# Substitutions in a nanobody against Arabidopsis RRP4

The starting design was a 122-residue nanobody modelled against RRP4, an exosome complex component from Arabidopsis thaliana. All structures and outcomes described here were computed, not measured.

Target sequence: MVMRKLQLPLSQTQKVRFERAIERLQSLSSSANSDASVIVTDSIPVNHDDAFLKGHGTSEVDGELLATVCGVVERVDKLVYVRTLRARYKPEVGDIVVGRVIEVAQKRWRVELNFNQDGVLMLSSMNMPDGIQRRRTSVDELNMRNIFVEHDVVCAEVRNFQHDGSLQLQARSQKYGKLEKGQLLKVDPYLVKRSKHHFHYVESLGIDLIIGCNGFIWVGEHVEVRDPMAIDDQKDEEMISSSSTGKEQSHIPLETRQTICRIGNAIRVLSNLGFTVTLEVIMETVNLSNSKNIDIHDMLGSEFHVVVAENEAERRRTKRKK

Starting nanobody: QVQLVESGGGLVQAGGSLRLSCAASGRTFSYYGMAWFRRAPGKEREFVAAITWSGDETFYTDSVKGRFTISRDHAKNTVSLQMNSLRPEDTAVYYCAAQSYWLEDYSEYDYWGQGTRVTVSA

Structure prediction before any mutation:
């Protein structure tokens, strides 16, 4: 039953291993009283002496009430149900988000964020590509497609809620803006926790990781922030390089592309299993794939999902005994 | 190695529909970035549609938007292109392509199928 949601064919041995790993995770979750959060096949404690009603996201198997979806267990009188957390992103002002541009409109871009309405990035709410702070002109309005076009991936901050319920975004810091040479990954927002640090540089790999509060995650080639005093010499070289935009996209080194894809596949596996996605867990999953000599494209197969589930069960067990 | 095999081409009247399919052999490639390209007689190969590894995002050239739909089935290891409201200018050989290490805004494709011919008569 659980395996249907993952859409993974498991051998009989893999089923036993996966079920054992899930059983261990269920045991740890029940012990921790996991703040009512559950994953698929978690046991939901009920008092069988009292009457209870099975609600959404629950199923009774062999006298146990099990979660059939990921979410939060809620109890109202005799009713026990799981409120799914696969709902839309629930924004807060100041959130760091990653999104995809879906429209270039007059003086603004619309950005997909997995919210019930689009994000809106006003031309006035971002740094210009030349890095110079200035008032926007009618020429800037005509050249908005030189900044962002449809399908571009961008990083921004939630500034406010607009009158129509859409999100007003801003991108007035050098850490915001267009994201290139990487992957956008979309995980359910409940798998990402708000923290002080959503921008990560994995120096050993030369990779930037941006974990958006909306569950959109960027993994890409590291982009160095430039000192203005040093930029004049480097800017001339980069301006020449930048003028060959299509060729620059073609020049992403193979090793860098492989690294980005391996990190991306680690995030995909964690998301498929319903695990919280943090830098620590991502990198542990990447390292696990390397130690098992698993090819990047085999990471999304059944064996590695089982291996990751087993590893997470052991990791949580070790943490609780500390 | 990945080998891509297209099917579903043929002759159809203008306004009709066809569904192209692309299947992989050799290994599972469900998690590759996938695309369709086409080459009309006397023209260079052009991009038609692409889909991300997860199927969450789809991309189309302007001339096919609203008429063509790309989709993928991870369980069957296939990618499909549903072509509706076909026009004579859609006549081309259609190719399936795959990216081994897919990135946003990256356009190189590592594997190509042999192509399937689509002819749309007036």
């Amino acid at each position: 039953m659980v395996m249907r949601k993952l859409q993974l064919p498991l051998s009989q041995t893999q089923k036993v291993r996966f079920e054992r790993a899930i059983e261990r995770l269920q045991s740890l979750s029940s012990s921790a009283n996991s703040d009512a959060s559950v994953i698929v096949t978690d046991s939901i404690p009920v008092n069988h002496d009292d009457a209870f009603l099975k609600g959404h996201g629950t199923s009774e198997v062999d006298g146990e009430l099990l979660a059939t979806v990921c979410g939060v267990v809620e109890r109202v009188d005799k009713l026990v149900y799981v409120r799914t957390l696969r709902a839309r992103y629930k924004p807060e002002v100041g959130d760091i988000v990653v999104g995809r541009v879906i429209e270039v409109a007059q003086k603004r871009w619309r950005v997909e964020l997995n919210f019930n309405q689009d994000g809106v990035l006003m031309l006035s709410s971002m740094n210009m590509p030349d890095g110079i702070q200035r008032r926007r002109t009618s020429v800037d309005e005509l050249n908005m497609r030189n900044i962002f076009v449809e399908h571009d991936v961008v990083c921004a901050e939630v500034r406010n809620f607009q009158h129509d319920g859409s999100l007003q975004l801003q991108a007035r810091s050098q850490k915001y803006g267009k994201l290139e040479k990487g992957q956008l990954l979309k995980v359910d927002p409940y798998l990402v926790k708000r923290s002080k640090h959503h921008f990560h540089y994995v120096e050993s790999l030369g990779i930037d990781l941006i974990i958006g509060c909306n569950g959109f995650i960027w993994v890409g080639e590291h982009v160095e922030v430039r000192d203005p005093m040093a930029i004049d010499d480097q800017k001339d070289e980069e301006m020449i390089s930048s003028s060959s935009t299509g060729k620059e996209q073609s020049h992403i080194p193979l090793e860098t592309r492989q690294t980005i894809c391996r990190i991306g596949n680690a995030i995909r596996v964690l998301s498929n299993l319903g695990f919280t996605v943090t830098l620590e867990v991502i990198m542990e999953t990447v390292n696990l794939s390397n130690s098992k000599n698993i090819d990047i494209h085999d990471m999304l197969g059944s064996e590695f999902h089982v291996v990751v589930a087993e590893n997470e069960a052991e990791r949580r067990r070790t943490k609780r005994k500390k | 190695q990945v080998q891509l095999v297209e099917s579903g081409g043929g002759l159809v009247q203008a306004g009709g529909s066809l569904r192209l399919s692309c299947a992989a052999s050799g290994r599972t490639f469900s998690y590759y970035g996938m695309a369709w390209f086409r080459r009309a007689p006397g023209k260079e190969r052009e991009f038609v549609a692409a889909i991300t590894w997860s199927g969450d995002e789809t991309f189309y050239t302007d001339s096919v938007k609203g008429r063509f739909t790309i989709s993928r089935d991870h369980a069957k290891n296939t990618v499909s292109l549903q072509m509706n409201s076909l026009r004579p200018e859609d006549t081309a050989v259609y190719y399936c392509a795959a990216q081994s290490y897919w990135l946003e805004d990256y356009s190189e494709y590592d594997y190509w199928g042999q192509g399937t011919r689509v002819t749309v008569s007036a």

Numbering runs sequentially along each chain, not by an antibody scheme. Below, R100 and all residues numbered above 122 belong to the target, and the rest to the binder.

CDR3 made most of the contacts: Y101 and L103 lay against the target helix around R257, and E104 reached the strands around G182. CDR2 faced the basic R100 and K186, while CDR1 sat near H297 and L300. This design was the first baseline.

## 1. E57S, E104F, D105S

Binder E57 formed salt bridges with target R100 and K186, E104 also paired with R100, and D105 sat near the like-charged E180. The variant was classed as affinity-reducing in the prediction. F104 packed against H151, D152, V153 and W218, and S105 against E180, but S57 only grazed R100. Losing both acidic partners of R100 may have outweighed the new packing.

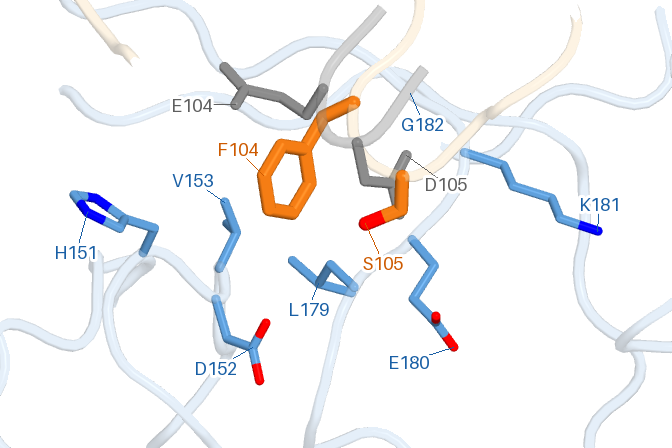
E104F and D105S near target V153 and E180, with old side chains gray, new ones orange and target residues blue. Only one of the repeated predictions is pictured each time, with dashes for its possible hydrogen bonds; only those that persist from model to model count as bonds in the text.

## 2. E57S, W102F

E57 bridged R100 and K186, while W102 rested on Q183 and hydrogen-bonded to it through the backbone. With these substitutions, predicted affinity held about steady. S57 hydrogen-bonded to R100 and F102 kept the backbone bond, suggesting that the large indole was dispensable.

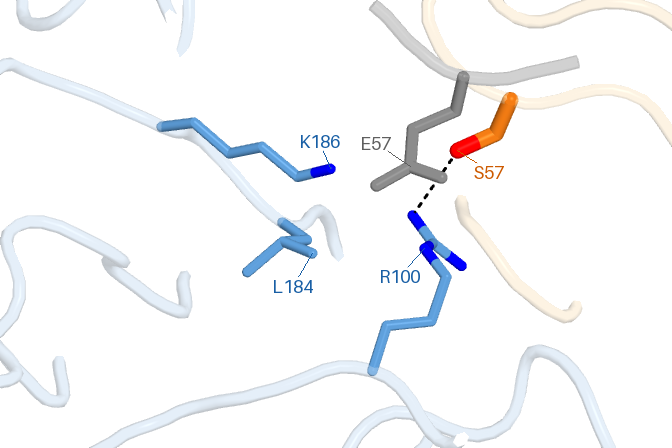
E57S beside target R100, L184 and K186.

## 3. E57S, W102Y

The same salt bridges and Q183 contact were at stake. This form was predicted to perform worse than the baseline. Y102 kept the backbone bond, but S57 found no stable partner. Only a hydroxyl separated this variant from the previous one, and the contacts did not show how it acted.

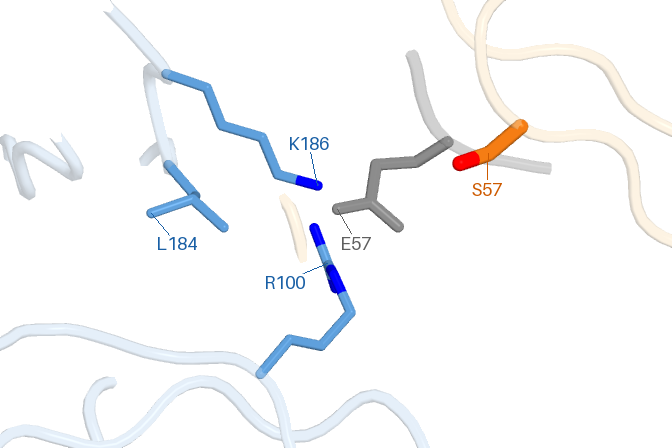
E57S with target R100, L184 and K186.

## 4. F59Y

Binder F59 lay against R100 and H151. Predicted affinity showed no real departure from the baseline. Y59 merely brushed R100, so the original ring packing probably contributed little.

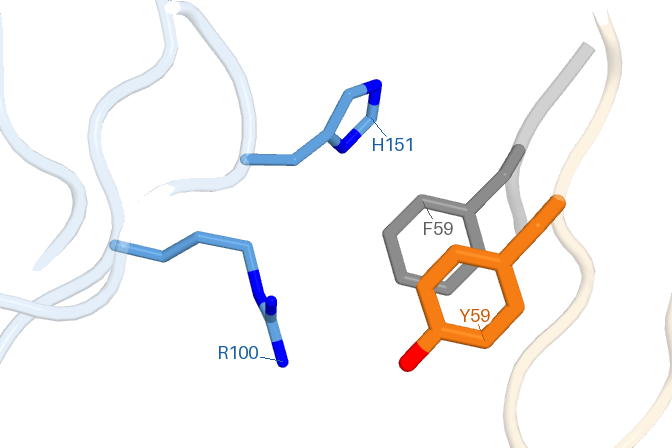
F59Y beside target R100 and H151.

## 5. W53D, E104F, D105G

W53 packed against R268 and L300, E104 paired with R100 while lying on V153, L184 and W218, and D105 faced E180. Modelled target engagement improved, and this became the baseline.

The pose shifted, leaving D53 without a lasting contact. F104 packed against D152, V153 and W218, with backbone hydrogen bonds to K181 and G182, while G105 skimmed E180 and K181. An aromatic ring plausibly suited this largely hydrophobic patch, and glycine removed a repulsion. Unlike variant 1, this one retained E57, although no single substitution could be credited.

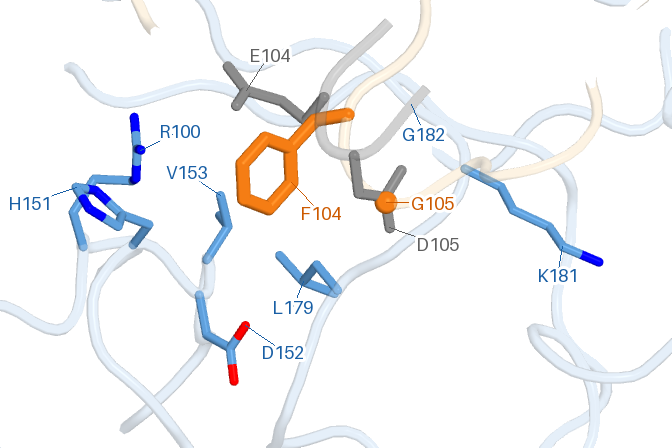
E104F and D105G near target V153, K181 and G182.

## 6. D53W, E57S, G105T

D53 had no regular partner, E57 paired with R100, and G105 lightly touched E180 and K181. Predicted affinity fell sharply. W53 did not recover its old packing, S57 only grazed R100 and H151, and T105 hydrogen-bonded to the K181 backbone. The lost salt bridge, or a branched residue replacing flexible glycine, could have been responsible.

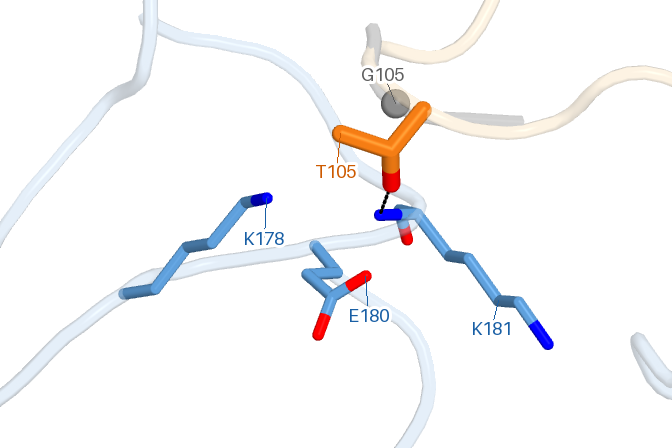
G105T beside target K178, E180 and K181.

## 7. Y101N, Y106I, D110Q

Y101 lay across L254, R257, Q258, C261, I296 and H297. Y106 covered K181, H251, I252 and R257, and D110 formed a salt bridge with R257. The prediction classed this variant as strongly affinity-reducing. The binder shifted, with N101 bonding to the Q249 and H251 backbones, Q110 bonding to E248, and I106 scarcely reaching H151. These polar contacts apparently could not replace two rings and a complementary charge around R257.

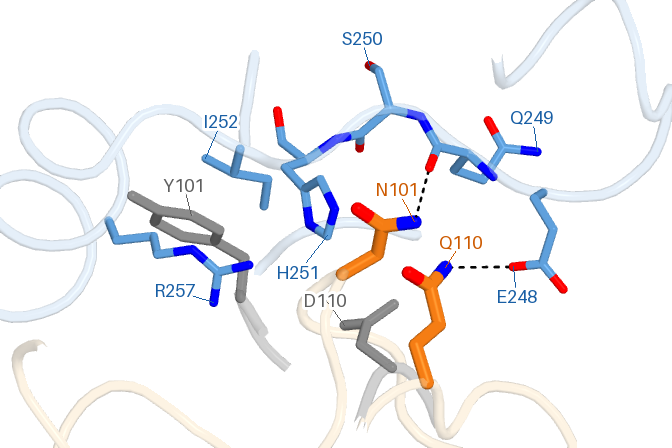
Y101N and D110Q near target E248, Q249 and R257, with the old binder laid onto the new pose.

## 8. D53W, E57S

Again D53 started free of the target and E57 paired with R100. On substituting both, computed affinity fell. W53 made no stable contact, S57 offered R100 only a hydrogen bond, and Y101 lost its bond to Q258. The decline was smaller than in variant 6, suggesting that G105T had done additional harm there.

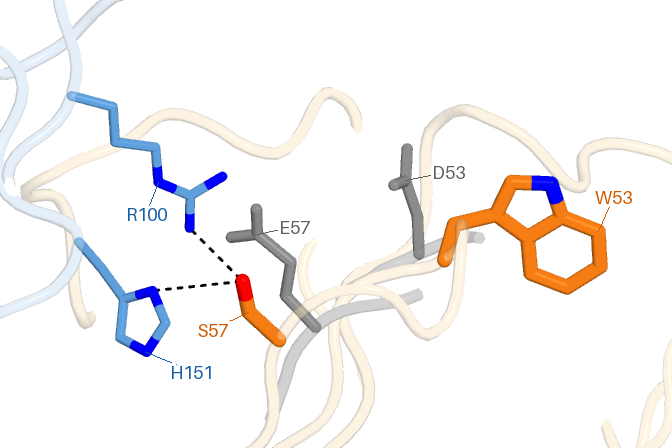
E57S and D53W with target R100 and H151.

## 9. E57D, G105Y, Y106L

E57 paired with R100, G105 skimmed E180 and K181, and Y106 supplemented its packing with a hydrogen bond to the I252 backbone. This form performed worse than the baseline in the model. D57 bridged R100 and K186, and Y105 engaged D152, K178 and E180, but L106 retained only H251 and R257. The added contacts may not have repaid the loss of tyrosine's bond or glycine's flexibility.

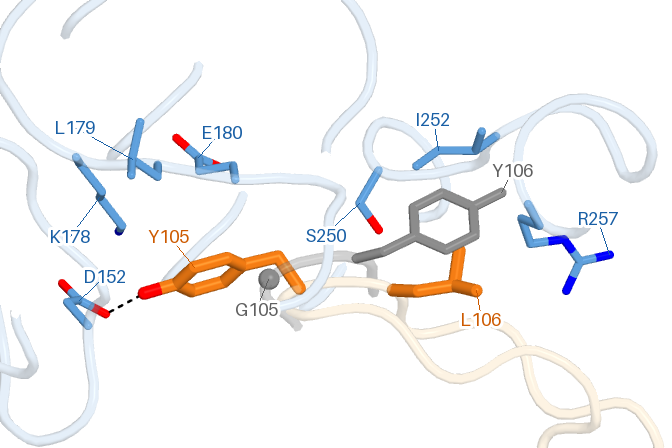
Y106L and G105Y near target D152, E180, I252 and R257.

## 10. T52D, F59Y, S100P, Y111S

T52 and Y111 had no persistent target contacts, F59 touched H151, and the backbone of binder S100 bonded to R257. Predicted affinity showed an improvement, and all four substitutions were carried forward.

P100 kept the backbone bond, while the other three new residues stayed clear of the target. The gains appeared in CDR1, where Y31 met C261 and N265, and R27 paired with D298. An indirect adjustment of the loops seemed likely, though its source was not isolated.

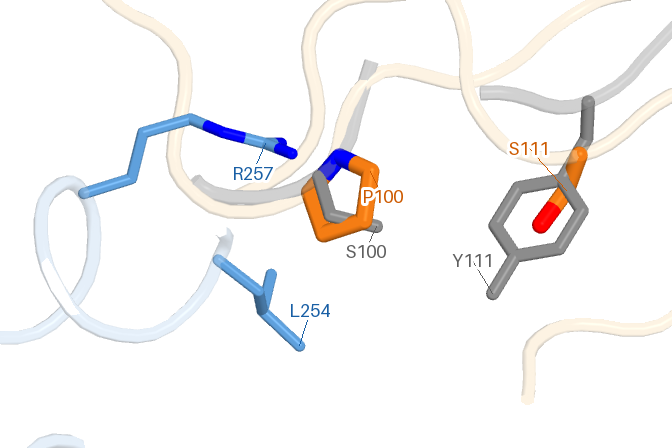
S100P and Y111S with target L254 and R257.

## 11. D52S, E57Y, P100E, S107D

D52 and S107 lacked steady partners, E57 paired with target R100, and P100 bonded to R257. Computed engagement improved, giving a new baseline. Y57 packed against R100 and H151, and Y59 also reached H151. E100 kept the backbone bond and added L254, while S52 and D107 remained unengaged. Aromatic packing may have replaced the salt bridge in a way that serine could not.

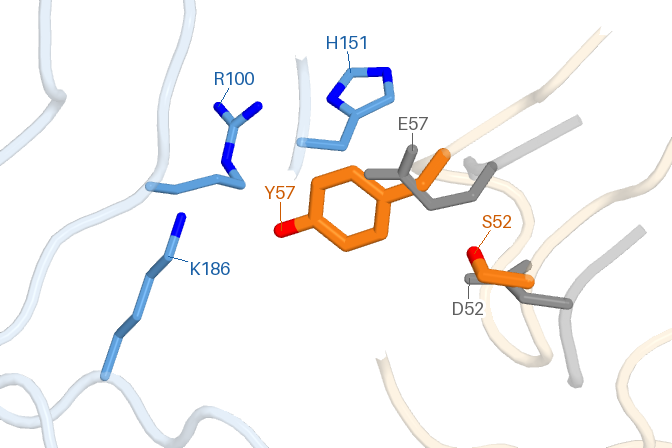
E57Y and D52S near target R100, H151 and K186.

## 12. S30R, A98K

Neither S30 nor A98 consistently touched the target. For this variant, predicted affinity fell steeply. The new side chains made no lasting contacts either, but Y31 lost C261 and N265, and Y57 moved from H151 to L184 and K186. A long, charged residue at the base of CDR3 may have disturbed the loops, although S30R could also have contributed.

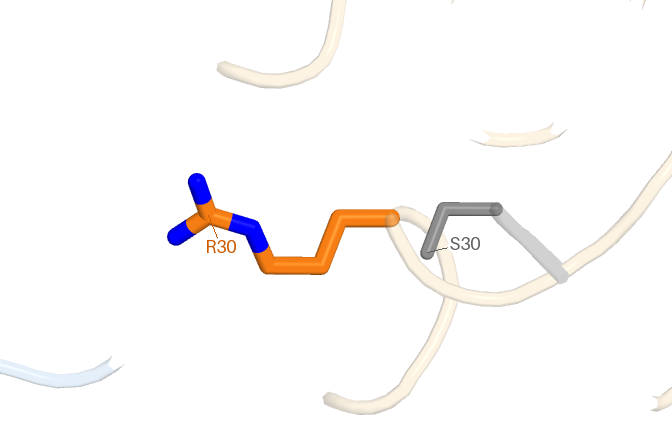
S30R, with no target residue close enough to be drawn.

## 13. D56E, E100A

D56 had no stable partner, while E100 touched L254 and bonded through its backbone to R257. The pair was predicted to be affinity-enhancing and entered the baseline. E56 formed a salt bridge with K186, probably thanks to its extra methylene. A100 kept the R257 bond, as serine, proline and glutamate had done before it.

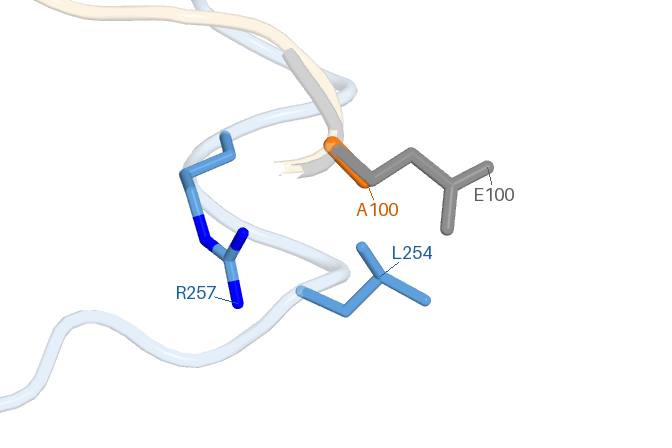
E100A beside target L254 and R257.

## 14. L103E

Binder L103 nestled among K181, G182, R257 and I260. With glutamate there, modelled affinity fell. E103 kept those neighbours and bonded to the G182 backbone, but Y106 lost its packing against H251 and its hold on I252. Burying a carboxylate beside I260 probably cost more than the new bond returned.

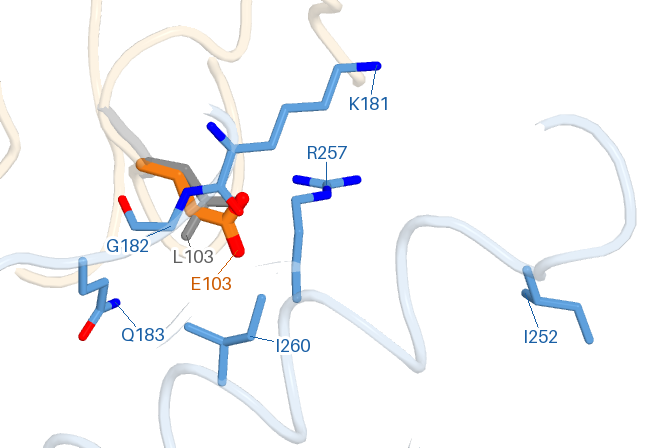
L103E among target K181, G182, R257 and I260.

## 15. E56D, A98R, A100E

E56 paired with K186, A98 had no steady target contact, and A100 bonded to R257. This form was predicted to perform far worse than the baseline. None of the new residues held the target, and Y31 again lost C261 and N265. Two substitutions simply undid variant 13, while the resemblance to variant 12 suggested that a large basic residue at 98 displaced CDR1.

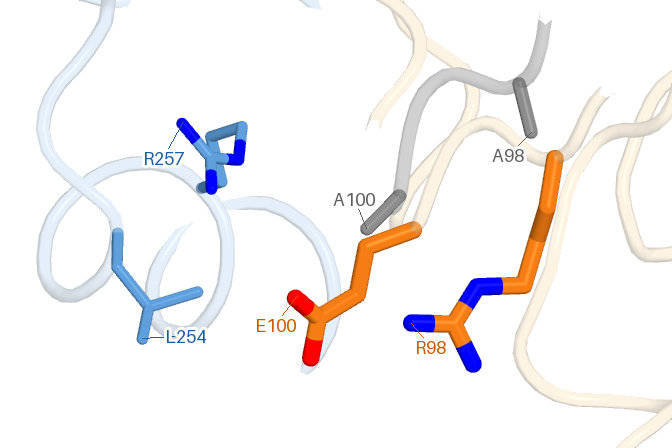
A100E and A98R with target L254 and R257.

## 16. L103Q

L103, between K181, G182, R257 and I260, was this time replaced by a neutral amide. Predicted affinity showed a large decline. Q103 made the same contacts as E103 had, while Y106 lost its packing against R257 and Y57 lost H151. Since both polar replacements lost ground, leucine's hydrophobicity and shape probably mattered more than avoiding a charge.

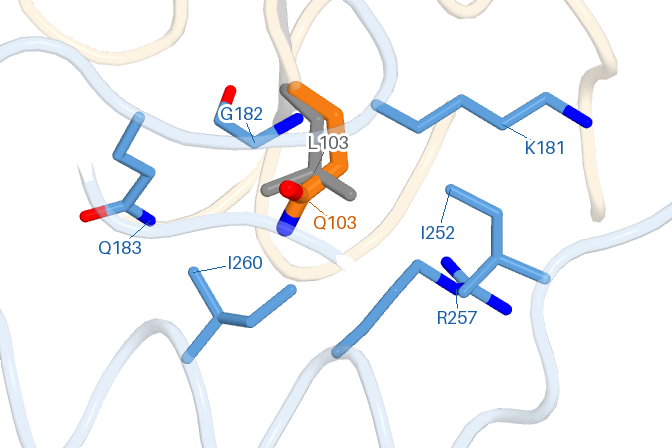
L103Q among target K181, G182, R257 and I260.

## What the predictions favored

The best design was variant 13, which had a confidently modelled interface and was predicted to bind far better than the start. It carried T52S, W53D, D56E, E57Y, F59Y, S100A, E104F, D105G, S107D and Y111S.

Final nanobody: QVQLVESGGGLVQAGGSLRLSCAASGRTFSYYGMAWFRRAPGKEREFVAAISDSGEYTYYTDSVKGRFTISRDHAKNTVSLQMNSLRPEDTAVYYCAAQAYWLFGYDEYDSWGQGTRVTVSA

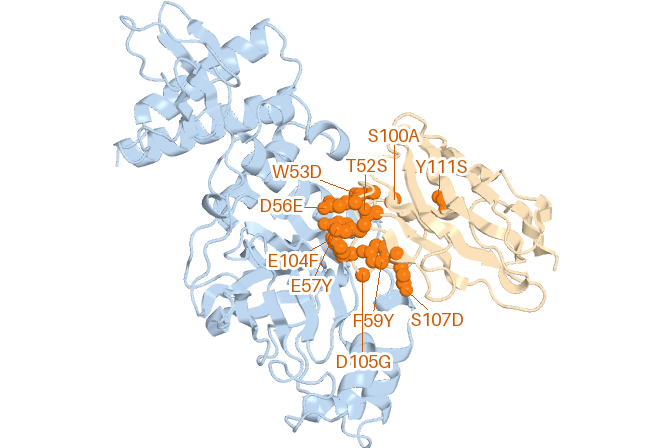
The final complex, with the target pale blue, the binder pale orange and side chains that differ from the start as orange spheres.

The predictions favored a CDR3 that surrounded target R257 with tyrosines at 101 and 106, leucine at 103 and an acid at 110. Beside these, they favored phenylalanine at 104 against V153, L184 and W218, followed by glycine at 105. In CDR2, the preferred arrangement was a glutamate at 56 reaching K186 and a tyrosine at 57 against R100 and H151, while Y31 in CDR1 met C261 and N265. Most of these preferences came from combined substitutions, with leucine at 103 the most directly tested.

The predictions disfavored polar residues at 103, threonine at 105, joint replacement of Y101, Y106 and D110, and variants with long basic side chains at 98. Extra hydrogen bonds were generally a poor trade when they came at the expense of hydrophobic packing in CDR3.